Client: The target is endoribonuclease L-PSP: MSSINRYNVNEEYAYSGIVEAGDFVFLSFCVGNVGASIENQINGALDDMENRLAKLNLTLQSVVKVDVLLKDAWNIPVMEKVFKERFKGTYPARKTIQTEFAHIGGPDGLHVQIDAIAYKK

The starting minibinder is: MSEKEVEEAIKLAIEVIKKILKEGGYSEDSDAYIDLKPVLDYLEEKKSFSSKEAKKAIRELLATMSNNGIWLEKKFAPGYLELVKILQ

The predicted pose of the binder on its target:
Amino acid sequence: MSSINRYNVNEEYAYSGIVEAGDFVFLSFCVGNVGASIENQINGALDDMENRLAKLNLTLQSVVKVDVLLKDAWNIPVMEKVFKERFKGTYPARKTIQTEFAHIGGPDGLHVQIDAIAYKK
Amino acid sequence: MSEKEVEEAIKLAIEVIKKILKEGGYSEDSDAYIDLKPVLDYLEEKKSFSSKEAKKAIRELLATMSNNGIWLEKKFAPGYLELVKILQ
């Protein structure tokens, strides 16, 4: 059986920020710069993602799959612009959807969440 | 950022971390504490920051608050938002 390690466990909301399962790493919703422009929020979410991956000596280049949740699908071109800058040609598989977010606490103005799967090899 | 703005930004970052560690209920062996305490120590020990260094430190603090779910907590939202504004 492969080992499973969990980091940044949030007991109150019942989730793990990071789950390491064998060669794969699963990241719960990444967010950042909530309340700022959509471009800043996309970069903030990727900063969050990078910070989590760094705990496992991984980088954005290790990411093989993302789900990008946007409040407004008209922001897809901005999201893609930032992705080109940050992933630099090594692009994960991607699902992009428009949705309302299921969060109650925290600051207003959340416009993007990104979850991810990384591969350690 | 001016020298005064940098000084105020670093002071705010320190206050935000201290509030989280005092009021967040995080034990010293929690990931939140382990992630935040070194940031607090760095901010308090370094004698001065350039504008670039201050923004980098704040960006890293915000990422740490995100990956530990601290941004979800209503009592920490005002400090979070002030830090986001500094990076605008």
């Amino acid at each position: 059986m492969s080992s499973i390690n969990r980091y940044n466990v949030n007991e109150e909301y019942a989730y793990s920020g990071i789950v390491e399962a064998g060669d794969f790493v699963f990241l719960s919703f990444c967010v950042g710069n909530v309340g700022a422009s959509i471009e800043n929020q996309i970069n903030g979410a990727l900063d969050d993602m990078e910070n989590r991956l760094a705990k496992l000596n991984l980088t954005l280049q290790s990411v093989v799959k993302v789900d990008v949740l946007l409040k407004d699908a008209w922001n897809i071109p901005v999201m893609e612009k930032v992705f080109k800058e940050r992933f630099k040609g090594t692009y994960p598989a991607r699902k992009t959807i428009q949705t309302e977010f299921a969060h109650i606490g925290g600051p207003d103005g959340l416009h993007v969440q990104i979850d991810a799967i990384a591969y350690k090899k | 950022m001016s020298e005064k703005e940098v000084e105020e930004a670093i002071k705010l970052a320190i206050e935000v971390i201290k509030k989280i560690l005092k009021e967040g209920g995080y034990s010293e062996d929690s990931d939140a504490y382990i992630d935040l305490k070194p940031v607090l120590d760095y901010l308090e020990e370094k004698k001065s920051f350039s504008s670039k260094e201050a923004k980098k430190a704040i960006r890293e603090l915000l990422a740490t608050m995100s990956n530990n779910g601290i941004w979800l907590e209503k009592k920490f939202a005002p400090g979070y938002l002030e830090l986001v504004k500094i990076l605008q």

Consultant: Every structure and binding outcome here is computed, not measured.

Client: Should I prioritize Leu81 to Ala? This leucine, in the binder's helix 4, rests on target Pro107.

Consultant: No particular reason; predicted binding is about unchanged, so the starting design remains the parent, our best so far. Alanine loses the proline contact, which suggests that contact is dispensable.

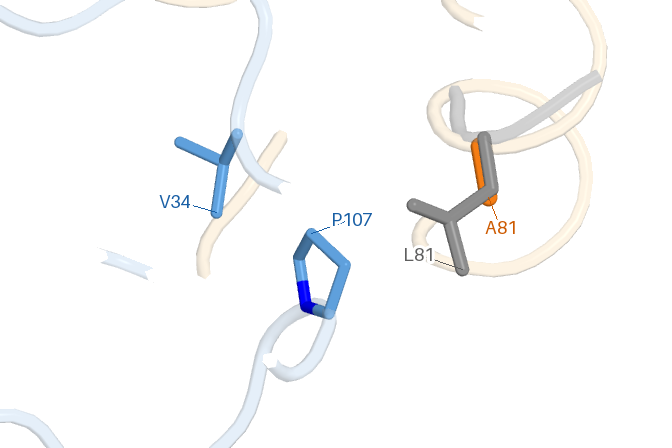
Leu81 to Ala, with the old side chain gray, the new one orange, and target Val34 and Pro107 blue. Throughout, dashed lines are the polar contacts of just the one model drawn; the discussion ignores those that don't recur across predictions.

Client: Is Glu60 to Lys a gain-of-binding substitution? The helix 3 glutamate has no stable target partner.

Consultant: Yes, it gains predicted binding, and this design becomes the parent. Lysine lies against target Asn51 and hydrogen-bonds to it, probably helped by its longer reach.

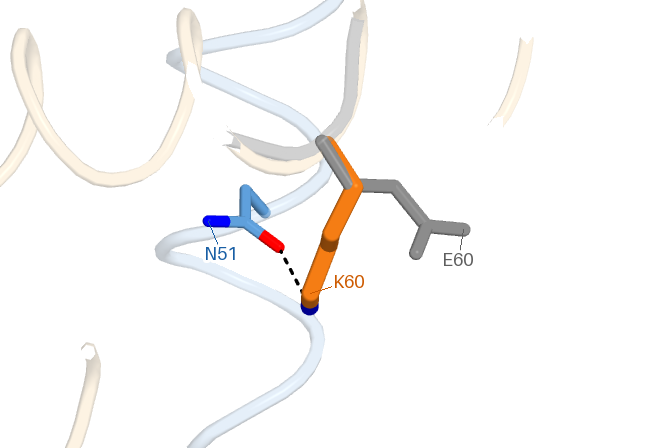
Glu60 to Lys, with target Asn51.

Client: Does Arg59 to Val with Leu81 to Pro compromise binding? Arg59, in helix 3, forms a salt bridge with target Asp47 near target Arg86; Leu81 touches target Pro107.

Consultant: Yes, severely in the prediction, and no reliable bound arrangement emerges. Valine cannot form the bridge and proline may disrupt helix 4; either could be responsible.

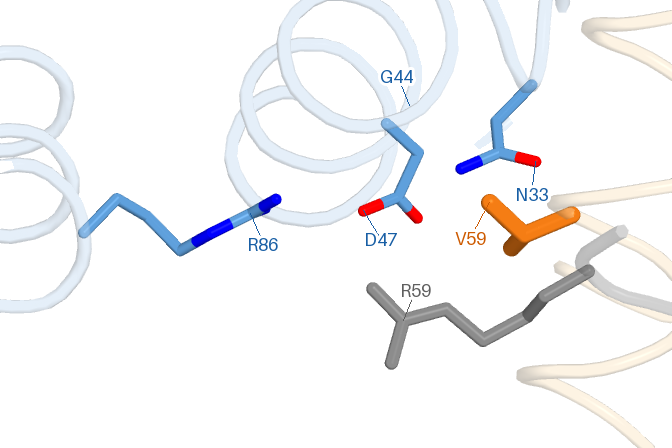
Arg59 to Val, with target Asn33, Gly44, Asp47 and Arg86.

Client: Suppose Trp71 to Thr is introduced. What happens? This loop tryptophan sits against target Val31, Val34, His103 and Pro107.

Consultant: Binding is expected to weaken greatly. The binder has no dependable placement, likely because threonine cannot cover the largely nonpolar patch under the broad ring.

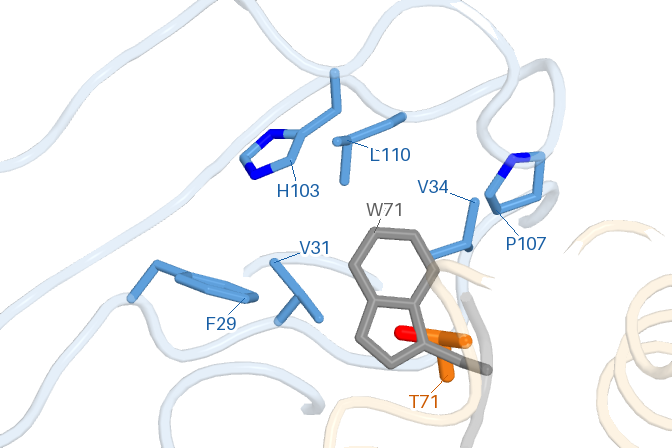
Trp71 to Thr, with target Phe29, Val31, Val34, His103, Pro107 and Leu110.

Client: Is a design with Asn67 to Tyr, Leu72 to Met and Ala77 to Glu stronger or weaker? Asn67, in helix 3, hydrogen-bonds to target Asp48 and Asn51 and touches Arg52. Loop residue Leu72 meets target Tyr13 and Gly106, while Ala77, in helix 4, grazes target Pro107.

Consultant: Stronger, as modelled, and all three enter the parent. Tyrosine lies against target Asn8, Asn51, Arg52 and Lys55, methionine against target Tyr13, Tyr15, Gly105 and Gly106, and glutamate against target Pro107. Broader packing may explain the gain, but no single substitution can be credited.

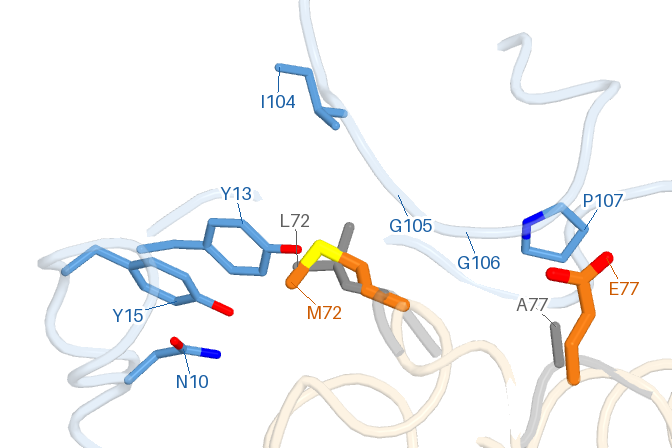
Leu72 to Met and Ala77 to Glu, with target Tyr13, Tyr15, Gly105, Gly106 and Pro107.

Client: Should I prioritize Ala63 to Ser? This helix 3 alanine nestles against target Asp47 and Asn51.

Consultant: No, deprioritize it; computed binding falls sharply. Serine hydrogen-bonds to target Asn51, but binder Arg59 loses its salt bridge. A hydroxyl may be costly to bury in this close fit.

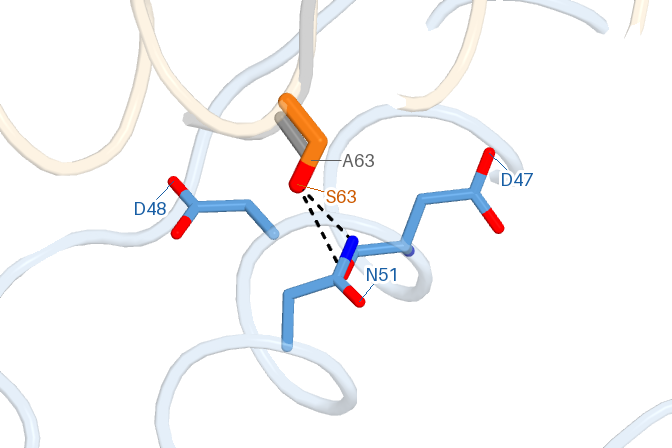
Ala63 to Ser, with target Asp47, Asp48 and Asn51.

Client: Does combining Lys60 to Gln, Ala63 to Gly and Tyr80 to Phe gain binding? Lys60 bonds to target Asn51, which Ala63 also touches. Tyr80, in helix 4, hydrogen-bonds to the target backbone at Asn33 and Val34 and touches Pro107.

Consultant: No, the predicted loss is large, with no trustworthy complex. Phenylalanine lacks the bonding hydroxyl, glycine removes packing and may loosen the helix, and glutamine drops a charge. Their effects cannot be separated.

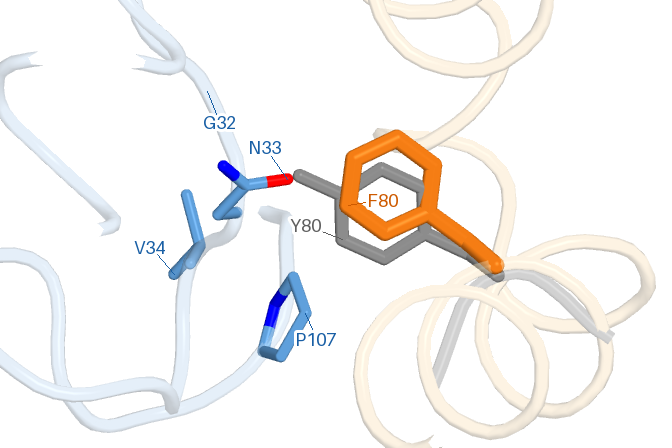
Tyr80 to Phe, overlaid on the parent's pose, with target Gly32, Asn33, Val34 and Pro107.

Client: Do Ser66 to Asn, Tyr67 to Ser and Val84 to Thr together compromise binding? Ser66, in helix 3, bonds to target Val31's backbone and touches Asp48. Tyr67 covers target Asn8, Asn51, Arg52 and Lys55, and Val84, in helix 4, meets target Asn33.

Consultant: No, the design roughly matches the parent in predicted binding, so the parent stays. Asparagine and threonine preserve their predecessors' contacts, while the new serine hydrogen-bonds to target Asp48 and Asn51, perhaps offsetting the lost ring.

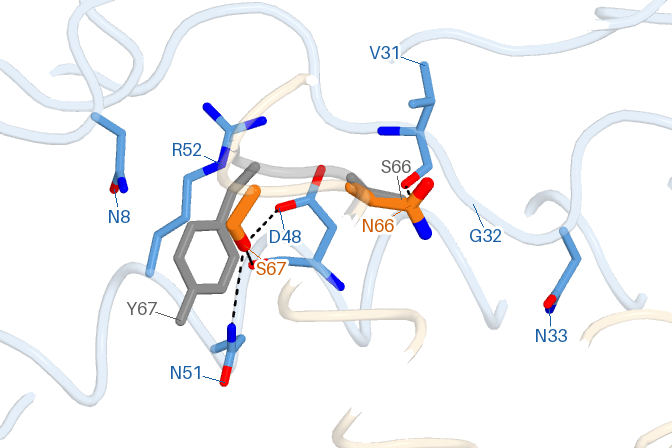
Tyr67 to Ser and Ser66 to Asn, with target Asn8, Val31, Asp48, Asn51 and Arg52.

Client: Suppose Tyr67 to Ser comes with Pro38 to Glu instead. The tyrosine has those same partners, and Pro38, in helix 2, has no lasting target contact.

Consultant: Binding is expected to improve, and both carry forward. Serine again bonds to target Asp48 and Asn51 and touches Arg52. Glutamate finds no steady partner, so contacts alone don't explain the gain. Replacing proline may stabilize helix 2, though that substitution is never isolated.

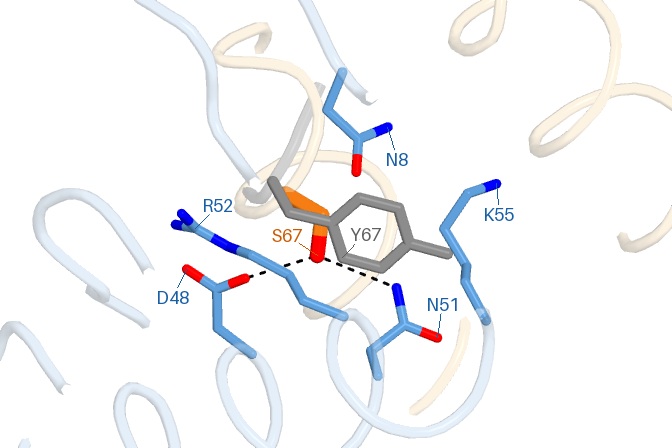
Tyr67 to Ser, with target Asn8, Asp48, Asn51, Arg52 and Lys55.

Client: With Ala63 to Lys, is the binder stronger or weaker? The alanine still abuts target Asp47 and Asn51.

Consultant: Far weaker, by prediction, with no convincing placement. Lysine probably cannot fit between the binder and target helices, despite the acidic residues nearby.

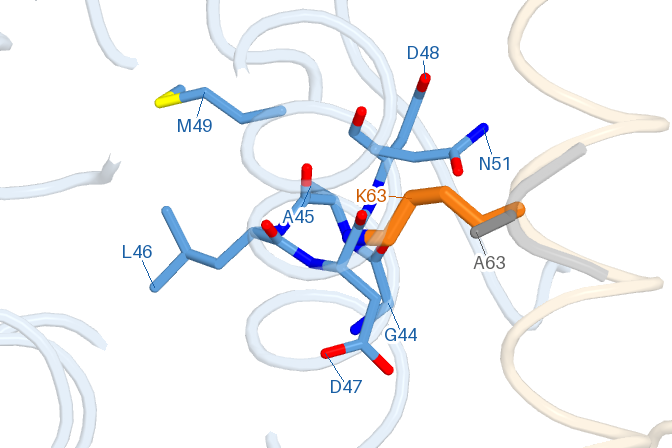
Ala63 to Lys, overlaid on the parent's pose, with target Gly44, Asp47, Asp48 and Asn51.

Client: Should I prioritize Arg59 to Ala, Leu62 to Met and Met72 to Gln together? Arg59 pairs with target Asp47, and Leu62, also in helix 3, brushes target Asn33. Met72 contacts target Tyr13, Tyr15, Phe29, Gly105 and Gly106.

Consultant: No; modelled binding falls. Alanine only skims target Asp47, and Met62 remains marginal. Glutamine keeps the backbone bond to target Gly106 but loses Tyr15 and Phe29. The missing bridge and reduced nonpolar packing may both contribute.

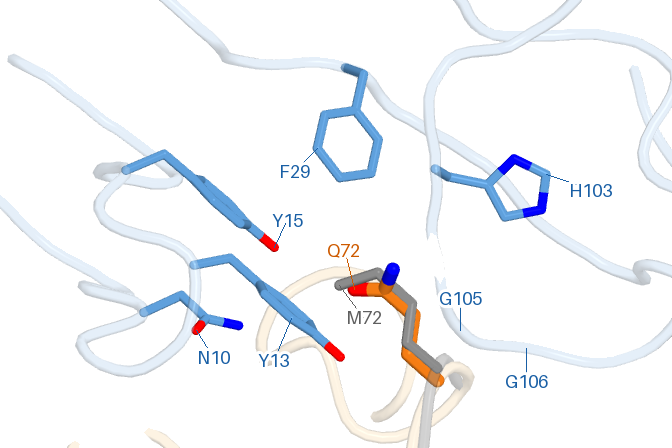
Met72 to Gln, with target Tyr13, Tyr15, Phe29, Gly105 and Gly106.

Client: Is Ala63 to Val, at that contact with target Asp47 and Asn51, a gain-of-binding substitution?

Consultant: No, it loses predicted binding. Valine keeps both contacts, but binder Arg59 loses its bridge and binder Asp35 its bond to target Asn8. The branched side chain may nudge the helices apart, although being nonpolar it seems less disruptive than serine or lysine.

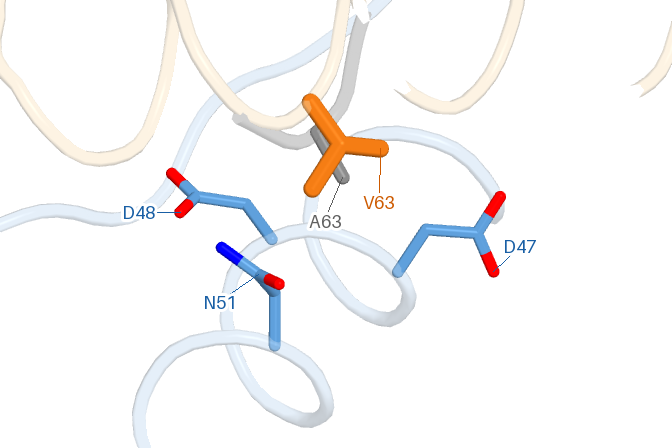
Ala63 to Val, with target Asp47, Asp48 and Asn51.

Client: Does Asp35 to Asn with Arg59 to Asp compromise binding? Asp35, in helix 2, bonds to target Asn8 and pairs with target Lys55; Arg59 pairs with target Asp47.

Consultant: Yes, computed binding drops steeply, and the complex becomes uncertain. Neither salt bridge can form, and the new aspartate may repel target Asp47.

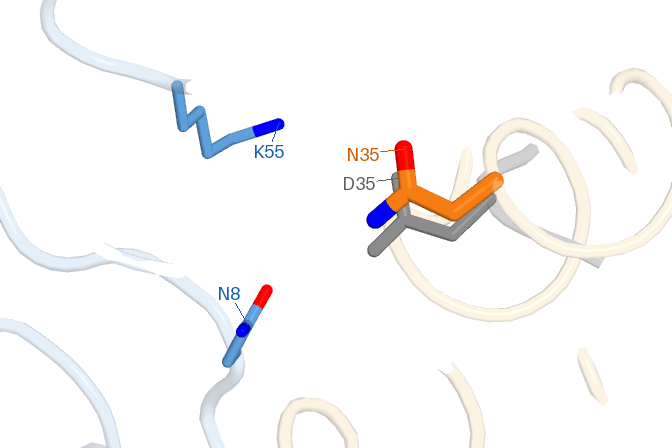
Asp35 to Asn, with target Asn8 and Lys55.

Client: Suppose a design has Asp31 to Tyr, Arg59 to Lys and Val84 to Tyr. Asp31, in helix 2, bonds to target Asn8's backbone, Arg59 bridges to target Asp47, and Val84 touches target Asn33.

Consultant: Binding is expected to weaken greatly, leaving no reliable arrangement to inspect. Lysine retains the charge, so its shorter reach or either bulky tyrosine could be the cause.

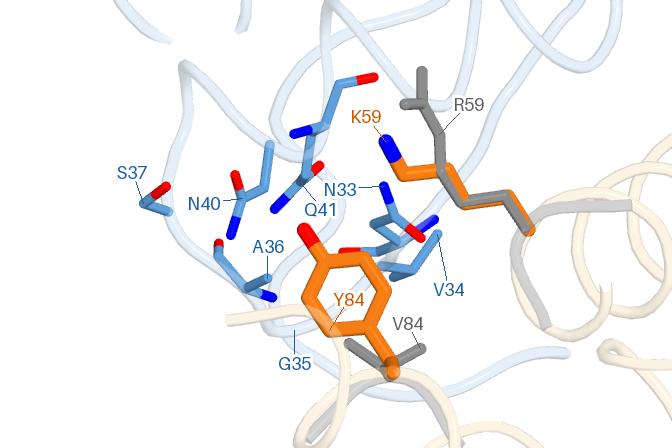
Val84 to Tyr and Arg59 to Lys, overlaid on the parent's pose, with target Asn33, Ala36, Asn40 and Gln41.

Client: Stronger or weaker with Leu81 to Tyr, Leu87 to Thr and Gln88 to Leu? Leu81 meets target Pro107, Leu87 in helix 4 grazes target Asn33 and Asn40, and terminal Gln88 touches target Ala36.

Consultant: Weaker, as modelled. Tyrosine touches target Val34 and Pro107 and bonds to the backbone of Gly105 and Gly106. Threonine skims target Asn33, and the new leucine meets target Asn40. Binder Arg59 loses its bridge, however, which may outweigh the added contacts.

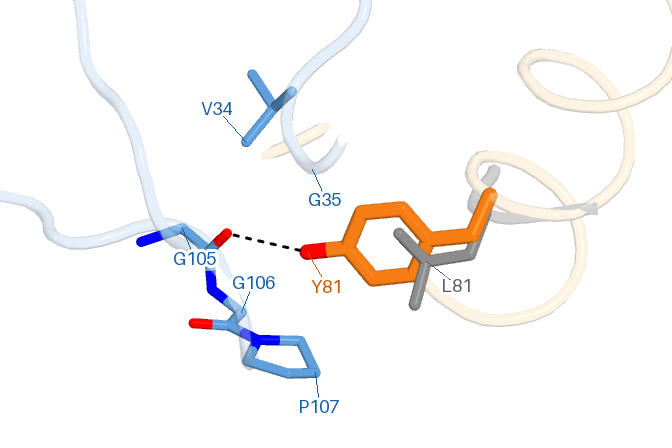
Leu81 to Tyr, with target Val34, Gly105, Gly106 and Pro107.

Client: Should I prioritize Tyr80 to Ile with Val84 to Trp? Tyr80 bonds to the target backbone at Asn33 and Val34 and leans on Pro107; Val84 touches target Asn33.

Consultant: No, predicted binding falls a long way. Tryptophan spreads over target Asn33, Ala36 and Asn40, but isoleucine holds no stable contact. Losing the tyrosine anchor is a plausible cause, though tryptophan may contribute.

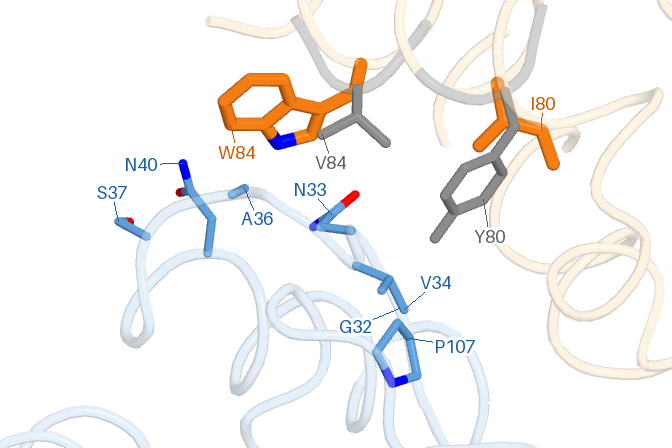
Val84 to Trp and Tyr80 to Ile, with target Asn33, Val34, Ala36, Asn40 and Pro107.

Client: Do Leu62 to Phe, Thr64 to Ser and Ser67 to Arg, all in helix 3, gain binding together? Leu62 brushes target Asn33, Thr64 brushes target Asn51, and Ser67 bonds to target Asp48 and Asn51 beside Arg52.

Consultant: No, the computed loss is large, with no credible placement. Arginine could be repelled by target Arg52, or phenylalanine could crowd its surroundings. Bulk alone at binder position 67 is a poor explanation, since tyrosine fits there.

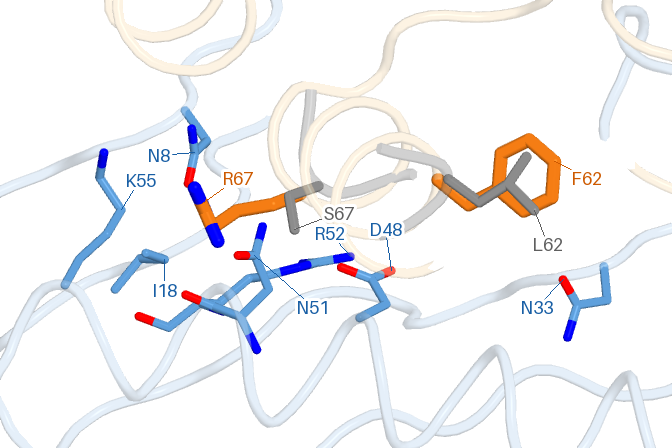
Ser67 to Arg and Leu62 to Phe, overlaid on the parent's pose, with target Asn33, Asp48, Asn51, Arg52 and Lys55.

Client: Which design is best overall?

Consultant: The one carrying Pro38 to Glu, Glu60 to Lys, Asn67 to Ser, Leu72 to Met and Ala77 to Glu, predicted to bind far better than the start: MSEKEVEEAIKLAIEVIKKILKEGGYSEDSDAYIDLKEVLDYLEEKKSFSSKEAKKAIRKLLATMSSNGIWMEKKFEPGYLELVKILQ

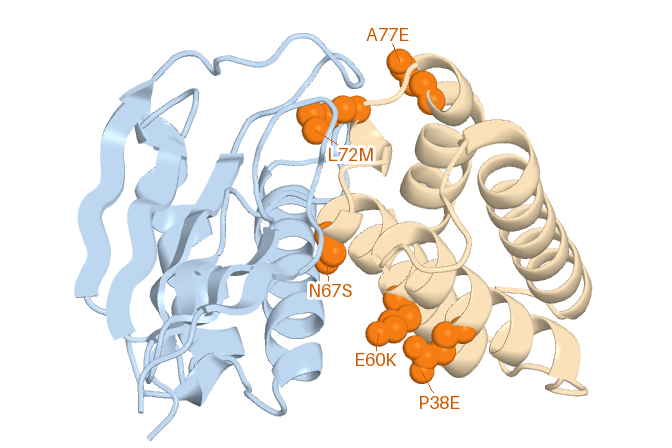
The final complex, with the target pale blue, the binder pale orange and side chains that differ from the start as orange spheres.

Client: What does this target want from a binder?

Consultant: Single substitutions give the clearest evidence. The predictions favor a broad aromatic Trp71 on the target patch around Val31, Val34 and Pro107, a tiny nonpolar Ala63 against the target helix, and Lys60 reaching target Asn51.

Combined substitutions suggest keeping the binder's acidic Asp35 opposite target Lys55, basic Arg59 opposite target Asp47, and Asp31 and Tyr80 bonded to the target backbone. They also favor flexible, nonpolar Met72 among the target's aromatic rings, an uncharged hydrogen-bonding residue such as serine at 67, and possibly no proline at 38.

Binder position 81 tolerates alanine. The predictions argue against shrinking Trp71 or replacing Ala63 and, less certainly, against arginine at 67 or gaining contacts along helix 4 at the expense of the Arg59 bridge or Tyr80's hydrogen bonds.